Side-chain swaps in a nanobody against a Thermococcus LSM domain-containing protein

The starting design is a nanobody (VHH) of 120 residues, set against the strands and C-terminal tail of an LSM domain-containing protein from Thermococcus. The structures and binding effects described here are all model predictions, not experimental findings. Residues are numbered sequentially along each chain, with no antibody scheme.

Target sequence: MGLIQFRRLWGEKVIVERKNRDVVVGTLSGEDGMFIYLENGQLIRENQTIEVPTAIISKKSISMLRVAKNDS

Starting nanobody: QVQLQESGGGLVQPGGSLRLSCAASGSSYRPNSMGWYRQDPGKGRELVALINLNGNTNYAGSVKGRFTISRDNAKNTVYLEMSSLKPEDTAVYYCNALLIRSARDIRQFWGQGTQVTVSS

A model of the two together, with the target as the first chain:
């Protein structure tokens, strides 16, 4: 099913774009074979930011996952 | 252009307490979250504690009950009260801030790090 593993990114603040164009930002706290788990999440839709304390995101729904850009 | 300045690190005996501070400057926008990560040599940074604009907090399991994060939104400053410190808390502590301007403008900023050493 979802065999991709993100273990190197556990603890990192990640930006997850889903195939439905939603963007969720949060700390990657863990995963299983089908889902990733973000803590302290924020769902971003049409310039609104909605608190999602724990986001459970299907790996199949992900179009892109990256670490939040570091700015100096 | 946000700059983060940490302070409050140092050397402390086991069981002791420290208070870390991190002030954000260089932008009029308040970060959507601020908090602390820590890093041992040769390892990645691990989350310690985060706090959002509405006061919601998240703690690593290893620090729950011993560390308290708080935020002064007027000063754009986050604080970490550390108590009952243990040798395994020894690390460089990095302040982190997340700024969300839109779905396509999400940036995070890091401080320079402050050393916390808990000596046996």
């Amino acid at each position: 099913m979802g065999l991709i593993q993100f273990r190197r990114l556990w603890g990192e603040k990640v930006i997850v774009e889903r195939k439905n164009r939603d963007v969720v930002v949060g700390t990657l706290s863990g995963e299983d074979g089908m889902f990733i788990y973000l803590e302290n999440g924020q769902l971003i839709r049409e310039n609104q930011t909605i608190e999602v304390p724990t986001a459970i995101i299907s790996k199949k729904s992900i179009s892109m996952l990256r670490v939040a850009k570091n700015d100096s | 252009q946000v700059q983060l300045q940490e302070s409050g690190g140092g050397l402390v005996q086991p069981g002791g307490s420290l208070r870390l501070s991190c002030a954000a400057s260089g932008s009029s926008y308040r970060p959507n979250s601020m908090g602390w990560y820590r890093q041992d040599p040769g390892k990645g940074r691990e989350l310690v504690a985060l706090i959002n604009l509405n006061g919601n907090t998240n703690y690593a399991g290893s620090v729950k009950g011993r560390f308290t994060i708080s935020r002064d939104n007027a000063k754009n400053t986050v604080y970490l009260e550390m108590s009952s410190l243990k040798p395994e808390d020894t690390a460089v502590y990095y302040c982190n801030a997340l700024l969300i301007r839109s779905a396509r403008d999400i940036r995070q900023f890091w401080g320079q790090g402050t050393q916390v050493t808990v000596s046996s």

The binder's CDR3 lays L98, I100 and I106 over a largely nonpolar patch formed by the target's I15, V25 and I44, while its residues 107 to 110 follow the target's tail at A68, N70 and D71. CDR2 meets the target's N40 and E51. The binder's S33 and N96 hydrogen-bond to target K13, and its framework Y37 to target T27. Each candidate is made from the best design so far, the incumbent, and compared with it. Swaps always name binder residues.

The first candidate combines S102Y and A103E in CDR3, where S102 grazes the target's I44 and A103 grazes its V23 and I44. The pair is predicted to reduce affinity and is dropped. The model cannot place this variant reliably, so neither the added bulk nor the added charge can be singled out.

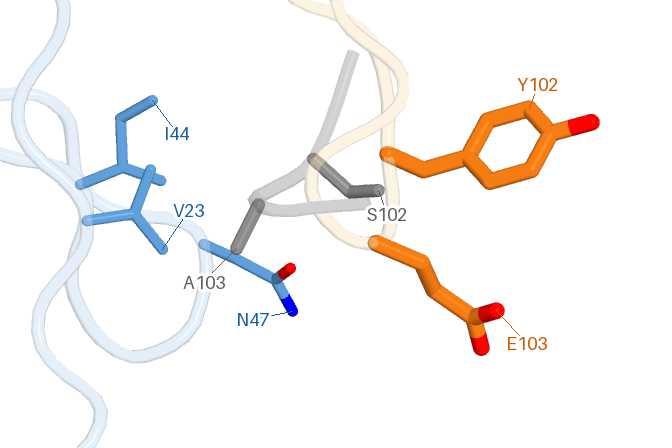
S102Y and A103E near target V23, I44 and N47, with the variant laid onto the earlier pose, old side chains in gray, new ones in orange and target residues in blue. Here and below, any dashes link polar atoms that lie close in one sampled model; the discussion ignores those that don't recur across predictions.

A103K alone replaces the same lightly touching alanine. It is predicted to improve binding, and becomes the incumbent. The lysine lies against the target's V23 and I44 and hydrogen-bonds to the backbone of its R21, although binder W110 loses its packing against target N70. Lysine likely suits this spot because its carbon chain covers nonpolar surface while its amine reaches a carbonyl, to which glutamate could not donate a hydrogen bond.

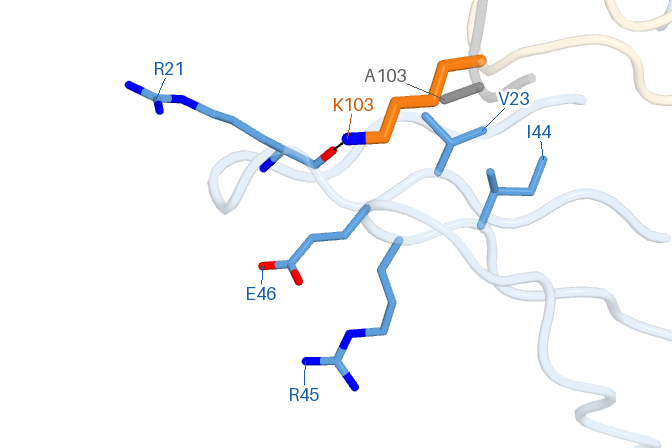
A103K beside target R21, V23, I44, R45 and E46.

I106Y changes a CDR3 residue nestled among the target's I15, V25 and I44. The predicted result is a large loss in affinity, and I106 stays. No dependable pose emerges, but a bulky ring with a hydroxyl plausibly fits poorly in a site that accommodates isoleucine.

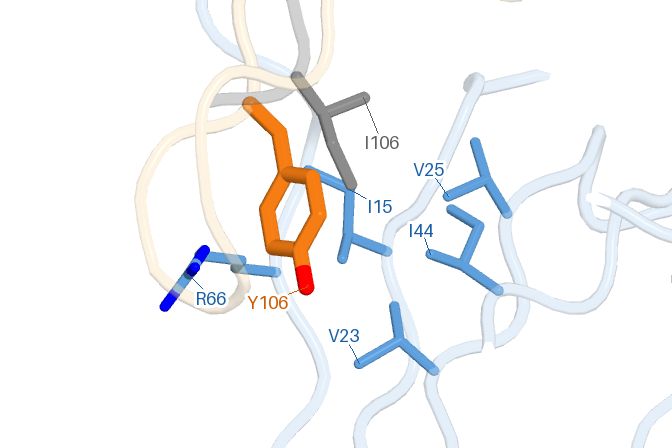
I106Y among target I15, V23, V25, I44 and R66.

N96Y and I100V alter two CDR3 contacts: N96 hydrogen-bonds to target K13, and I100 rests on target Q42 and I44. Versus the incumbent, this variant is modelled as a much weaker binder, and it is set aside. Its placement is uncertain. Losing the amide, shortening the isoleucine, or both could be responsible.

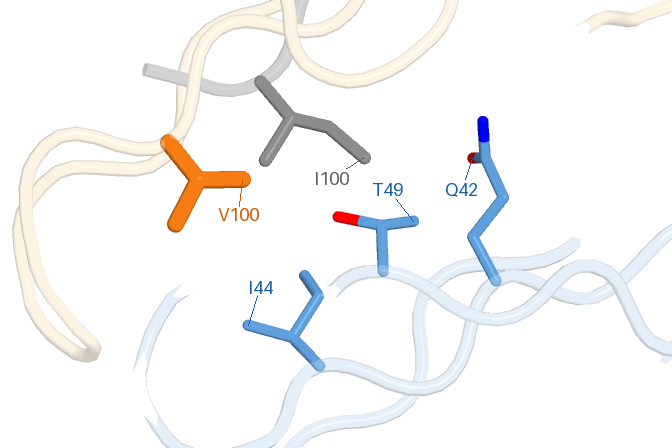
I100V, one of the paired swaps, near target Q42, I44 and T49.

Consider N54S in CDR2, where the asparagine hydrogen-bonds to target E51. It is predicted to help binding and is carried forward. Serine bonds to E51 through both its side chain and its backbone, and the backbone of binder N32 gains a bond to target Q42. The binder's Y37, N56 and N58 lose hydrogen bonds to target T27, E51 and N40, respectively. A small, neutral donor may let the loop settle more closely around the glutamate.

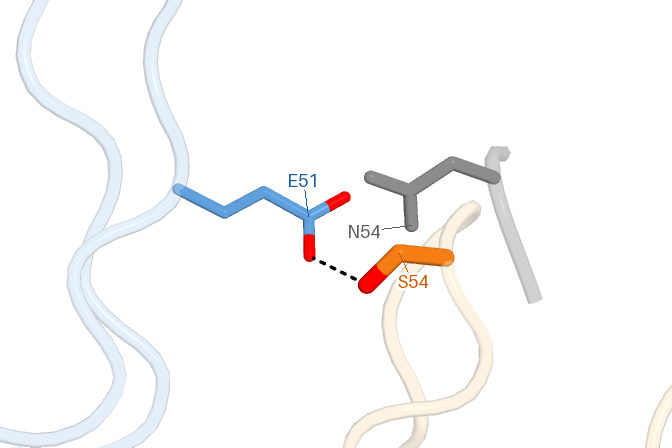
N54S beside target E51.

Y29F removes a hydroxyl from a CDR1 residue with no steady hold on the target. The swap is expected to leave binding about where it was, so the incumbent stands. Phenylalanine makes no steady contact either, which likely explains the indifference, though binder K103 now also leans on target R45.

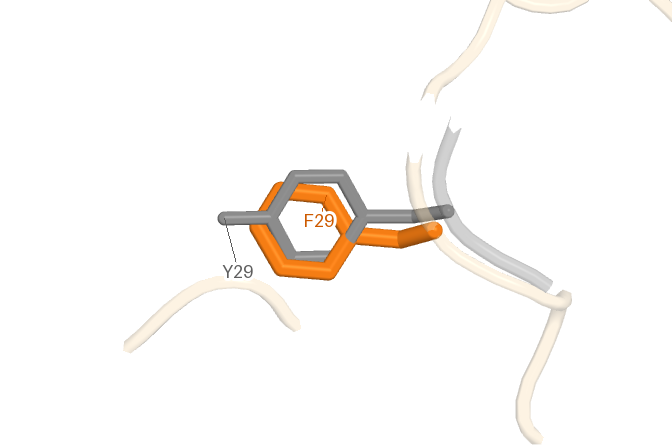
Y29F, with no target residue close enough to be drawn.

The next candidate pairs S54N, reversing the serine swap at target E51, with Q108M in CDR3. Q108 touches the target's K13, A68 and N70, and hydrogen-bonds to the backbones of A68 and D71. Together the substitutions sharply reduce predicted affinity and are discarded. The restored asparagine has no steady contact this time. Methionine keeps the backbone pairing with D71 but loses the A68 bond and the N70 contact, and binder R107 loses its salt bridge to D71. The reversal probably contributes, leaving methionine's share unknown.

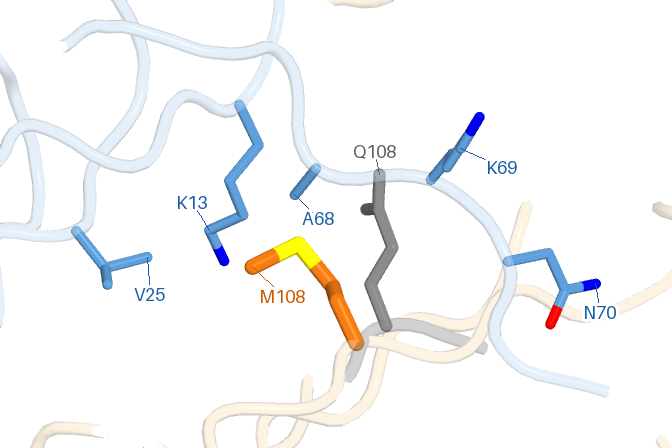
Q108M, one of the paired swaps, near target K13, V25, A68, K69 and N70.

Q108D changes that same tail-facing glutamine on its own. It is expected to impair binding and is not kept. Aspartate forms a salt bridge with target K13 and pairs its backbone with target K69 and D71. However, the A68 hydrogen bond goes, as does the packing of binder L98 against K13 and of binder R107 against D71. The salt bridge apparently fails to repay those losses and the cost of stripping water from a charge.

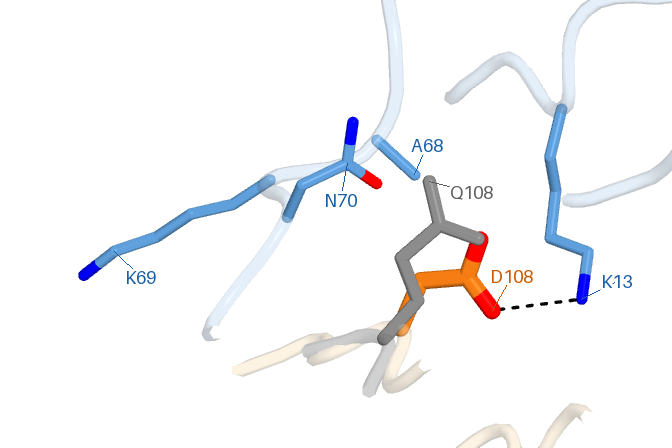
Q108D near target K13, A68, K69 and N70.

S102I and F109E replace the serine that skims target I44 and the phenylalanine that lies against target D71. The computed outcome is a large loss in affinity, and both are dropped. With no trustworthy pose, the cause is open. A glutamate beside D71 could be repelled, but the isoleucine cannot be ruled out.

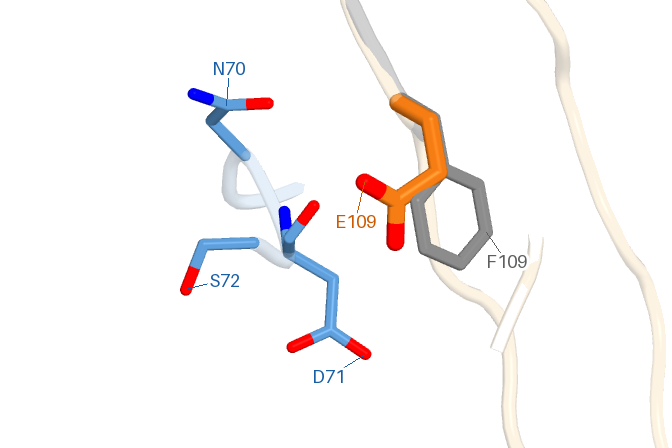
F109E near target N70, D71 and S72, with the variant laid onto the earlier pose.

N58K and I100L come together. In the incumbent, CDR2's N58 touches and hydrogen-bonds to target E39, while I100 sits on target Q42 and I44. This variant is predicted to be a far weaker binder, and the incumbent remains. The model finds no convincing placement. Both changes to I100 have come with a partner swap, so its importance is suggested but unproven.

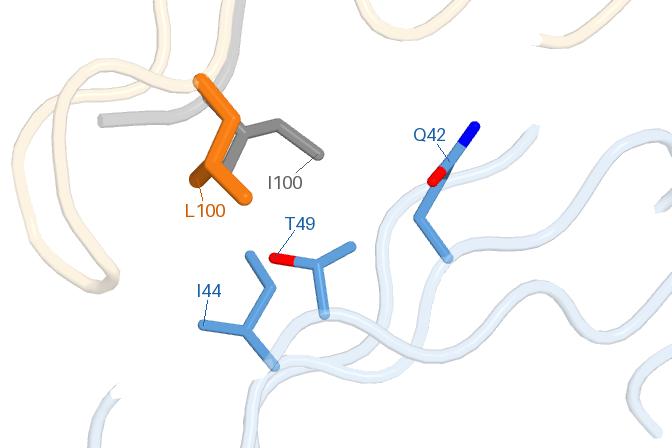
I100L near target Q42, I44 and T49, with the variant laid onto the earlier pose.

Now take L53P, at a CDR2 residue whose backbone hydrogen-bonds to target E51. Predicted binding hardly changes, and the swap is not adopted. Proline has no backbone NH to donate and only brushes target Q42 and E51. New hydrogen bonds from binder N32 to target Q42 and binder N58 to target N40 may compensate.

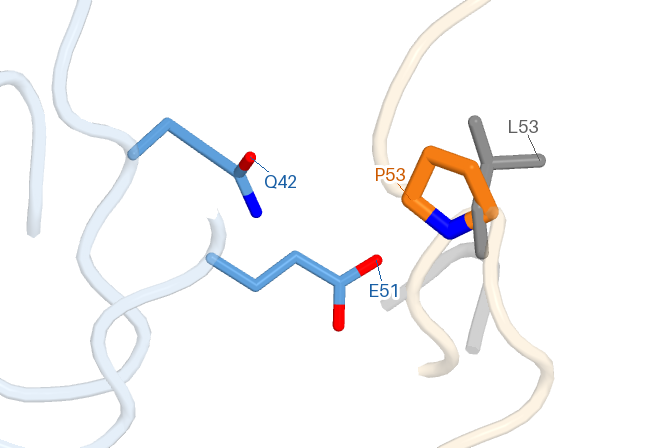
L53P near target Q42 and E51.

S54K puts a long, positive side chain in place of the serine that holds target E51. It is expected to impair binding severely, so serine stays. Despite the complementary charge, lysine makes no steady contact, and the bond from binder N32 to target Q42 disappears. Close hydrogen-bond geometry seems to matter more here than charge.

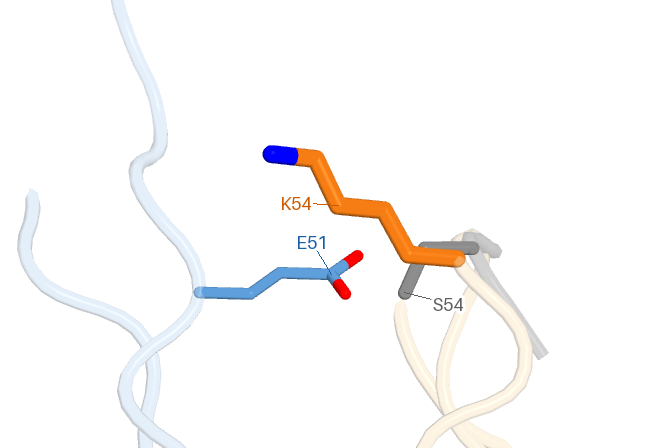
S54K near target E51.

S54D gives the same E51-binding position a short, negative side chain. The substitution greatly reduces predicted affinity and is also dropped. The serine's bonds are gone and the aspartate sits close to E51, where repulsion between the carboxylates is a likely penalty.

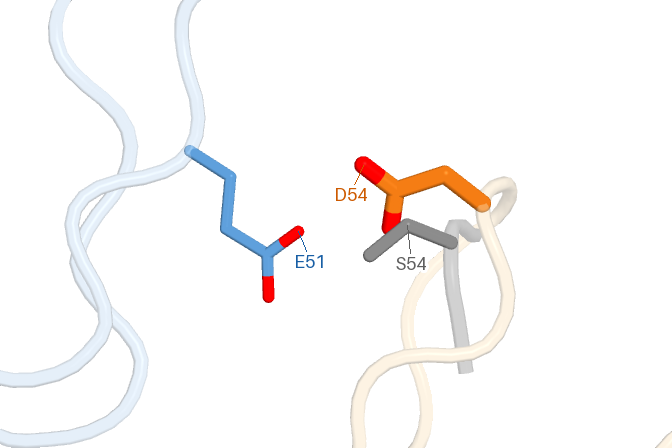
S54D near target E51.

S33T in CDR1 and N56D in CDR2 change residues with only glancing contacts in the incumbent: S33 with target K13, N40 and Q42, and N56 with target N40, E51 and P53. The pair is predicted to weaken binding a great deal and is not retained. No reliable pose is available. Another acid near E51 is a reasonable suspect, although threonine's extra methyl could also matter.

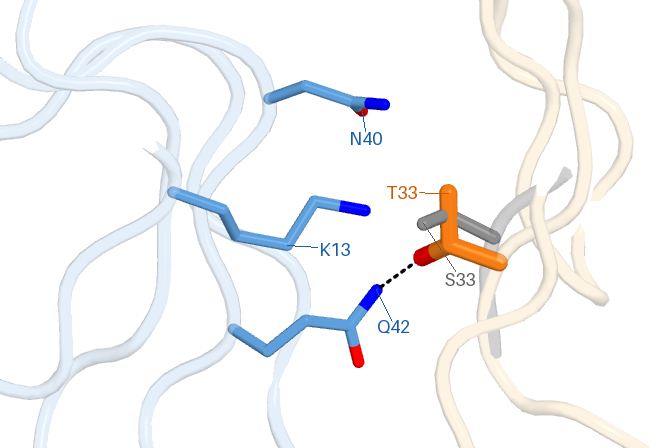
S33T, one of the paired swaps, near target K13, N40 and Q42.

L53I revisits the leucine whose backbone bonds to target E51. The prediction shows essentially no change in affinity, and leucine stays. Isoleucine preserves the bond. Taken with proline, this suggests that the side chain here contributes little.

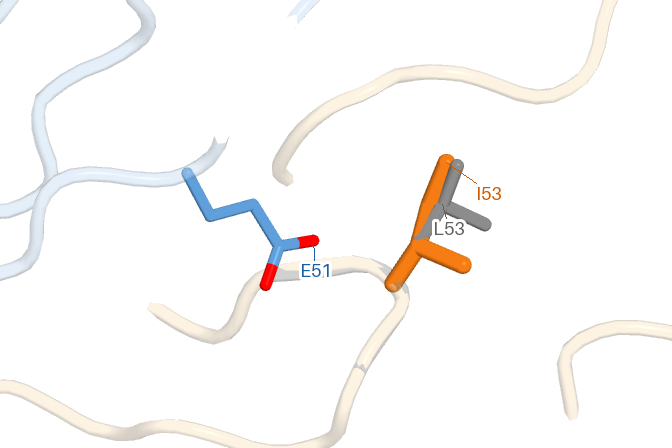
L53I near target E51.

L50V and Q108N each shorten a side chain by a carbon. CDR2's L50 rests against target N40, and Q108 spans target K13, A68, N70 and D71. This variant is modelled as the stronger binder, and it becomes the incumbent. Valine still meets N40. Asparagine keeps the A68 packing and backbone pairing with D71 and adds a further bond to D71, while giving up K13, N70 and the A68 hydrogen bond. Binder Y37 and N56 regain their bonds to target T27 and E51, though the binder's N32 bond to Q42 and R107 salt bridge to D71 lapse. The smaller residues may allow closer seating, but neither can take the credit alone.

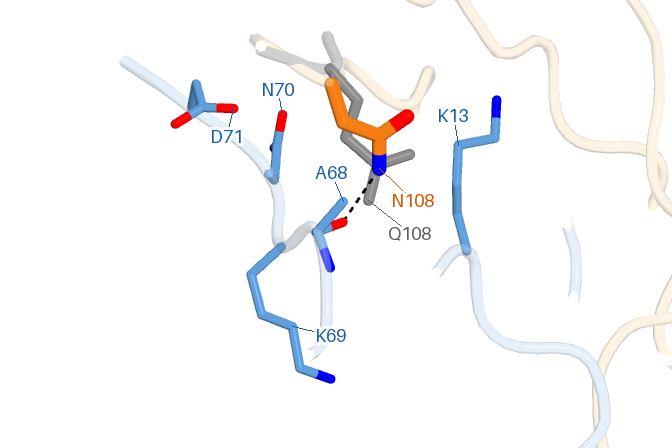
Q108N, one of the paired swaps, near target K13, A68, K69, N70 and D71.

S33K and V50R place long, positive side chains where serine skims target K13, N40 and Q42 and valine touches N40. They are predicted to impair binding heavily, and the incumbent holds. Both form salt bridges with target E51. The lysine also bonds to target Q42 and T49, and the arginine to the backbone of N40. But the pose shifts, pulling binder Y37 off target T27 and breaking the bond from binder N52 to N40. The new contacts seem to come at the expense of the overall fit.

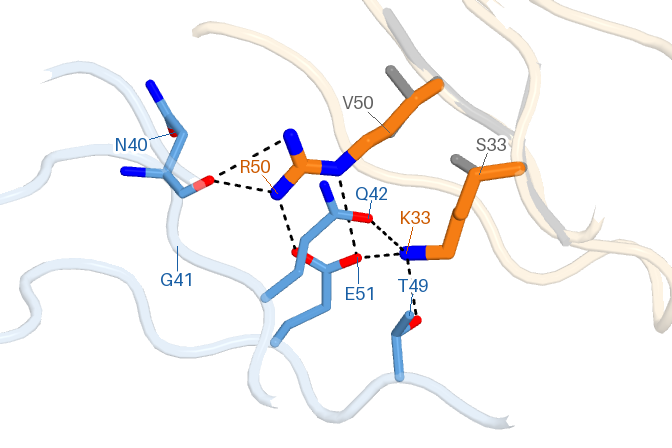
S33K and V50R near target N40, G41, Q42, T49 and E51, with the old binder laid onto the new pose.

The best design overall carries L50V, N54S, A103K and Q108N. It is predicted to bind far better than the start, with moderate confidence in the modelled interface.

Final nanobody: QVQLQESGGGLVQPGGSLRLSCAASGSSYRPNSMGWYRQDPGKGRELVAVINLSGNTNYAGSVKGRFTISRDNAKNTVYLEMSSLKPEDTAVYYCNALLIRSKRDIRNFWGQGTQVTVSS

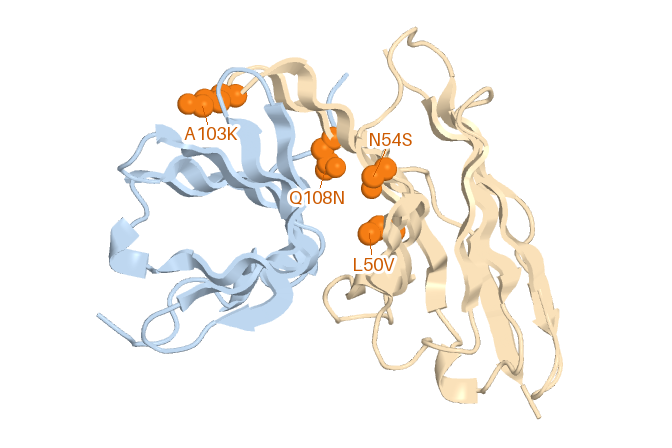
The final complex, with the target in pale blue, the binder in pale orange and side chains that differ from the start as orange spheres.

On this target, the predictions favor aliphatic side chains at binder 98, 100 and 106 over the patch around target I15, V25 and I44, with the clearest evidence for isoleucine over tyrosine at 106. They favor lysine at 103, which in the final model covers target V23 and I44, bonds to the backbone of R21 and forms a salt bridge with E46. Target E51 is best met by small, neutral donors: serine at binder 54, supported by N52 and N56. Along the target's tail, the preferred design pairs its backbone with D71 through a neutral N108, flanked by R107, F109 and W110. It also keeps binder N96 on target K13, Y37 on T27 and a compact V50 on N40.

Binder positions 29 and 53 appear tolerant of the swaps tried. The predictions argue against tyrosine at 106, either charge at 54, aspartate at 108, and long basic residues at 33 and 50 together. A new salt bridge is no guarantee of better predicted binding when it displaces the contacts around it.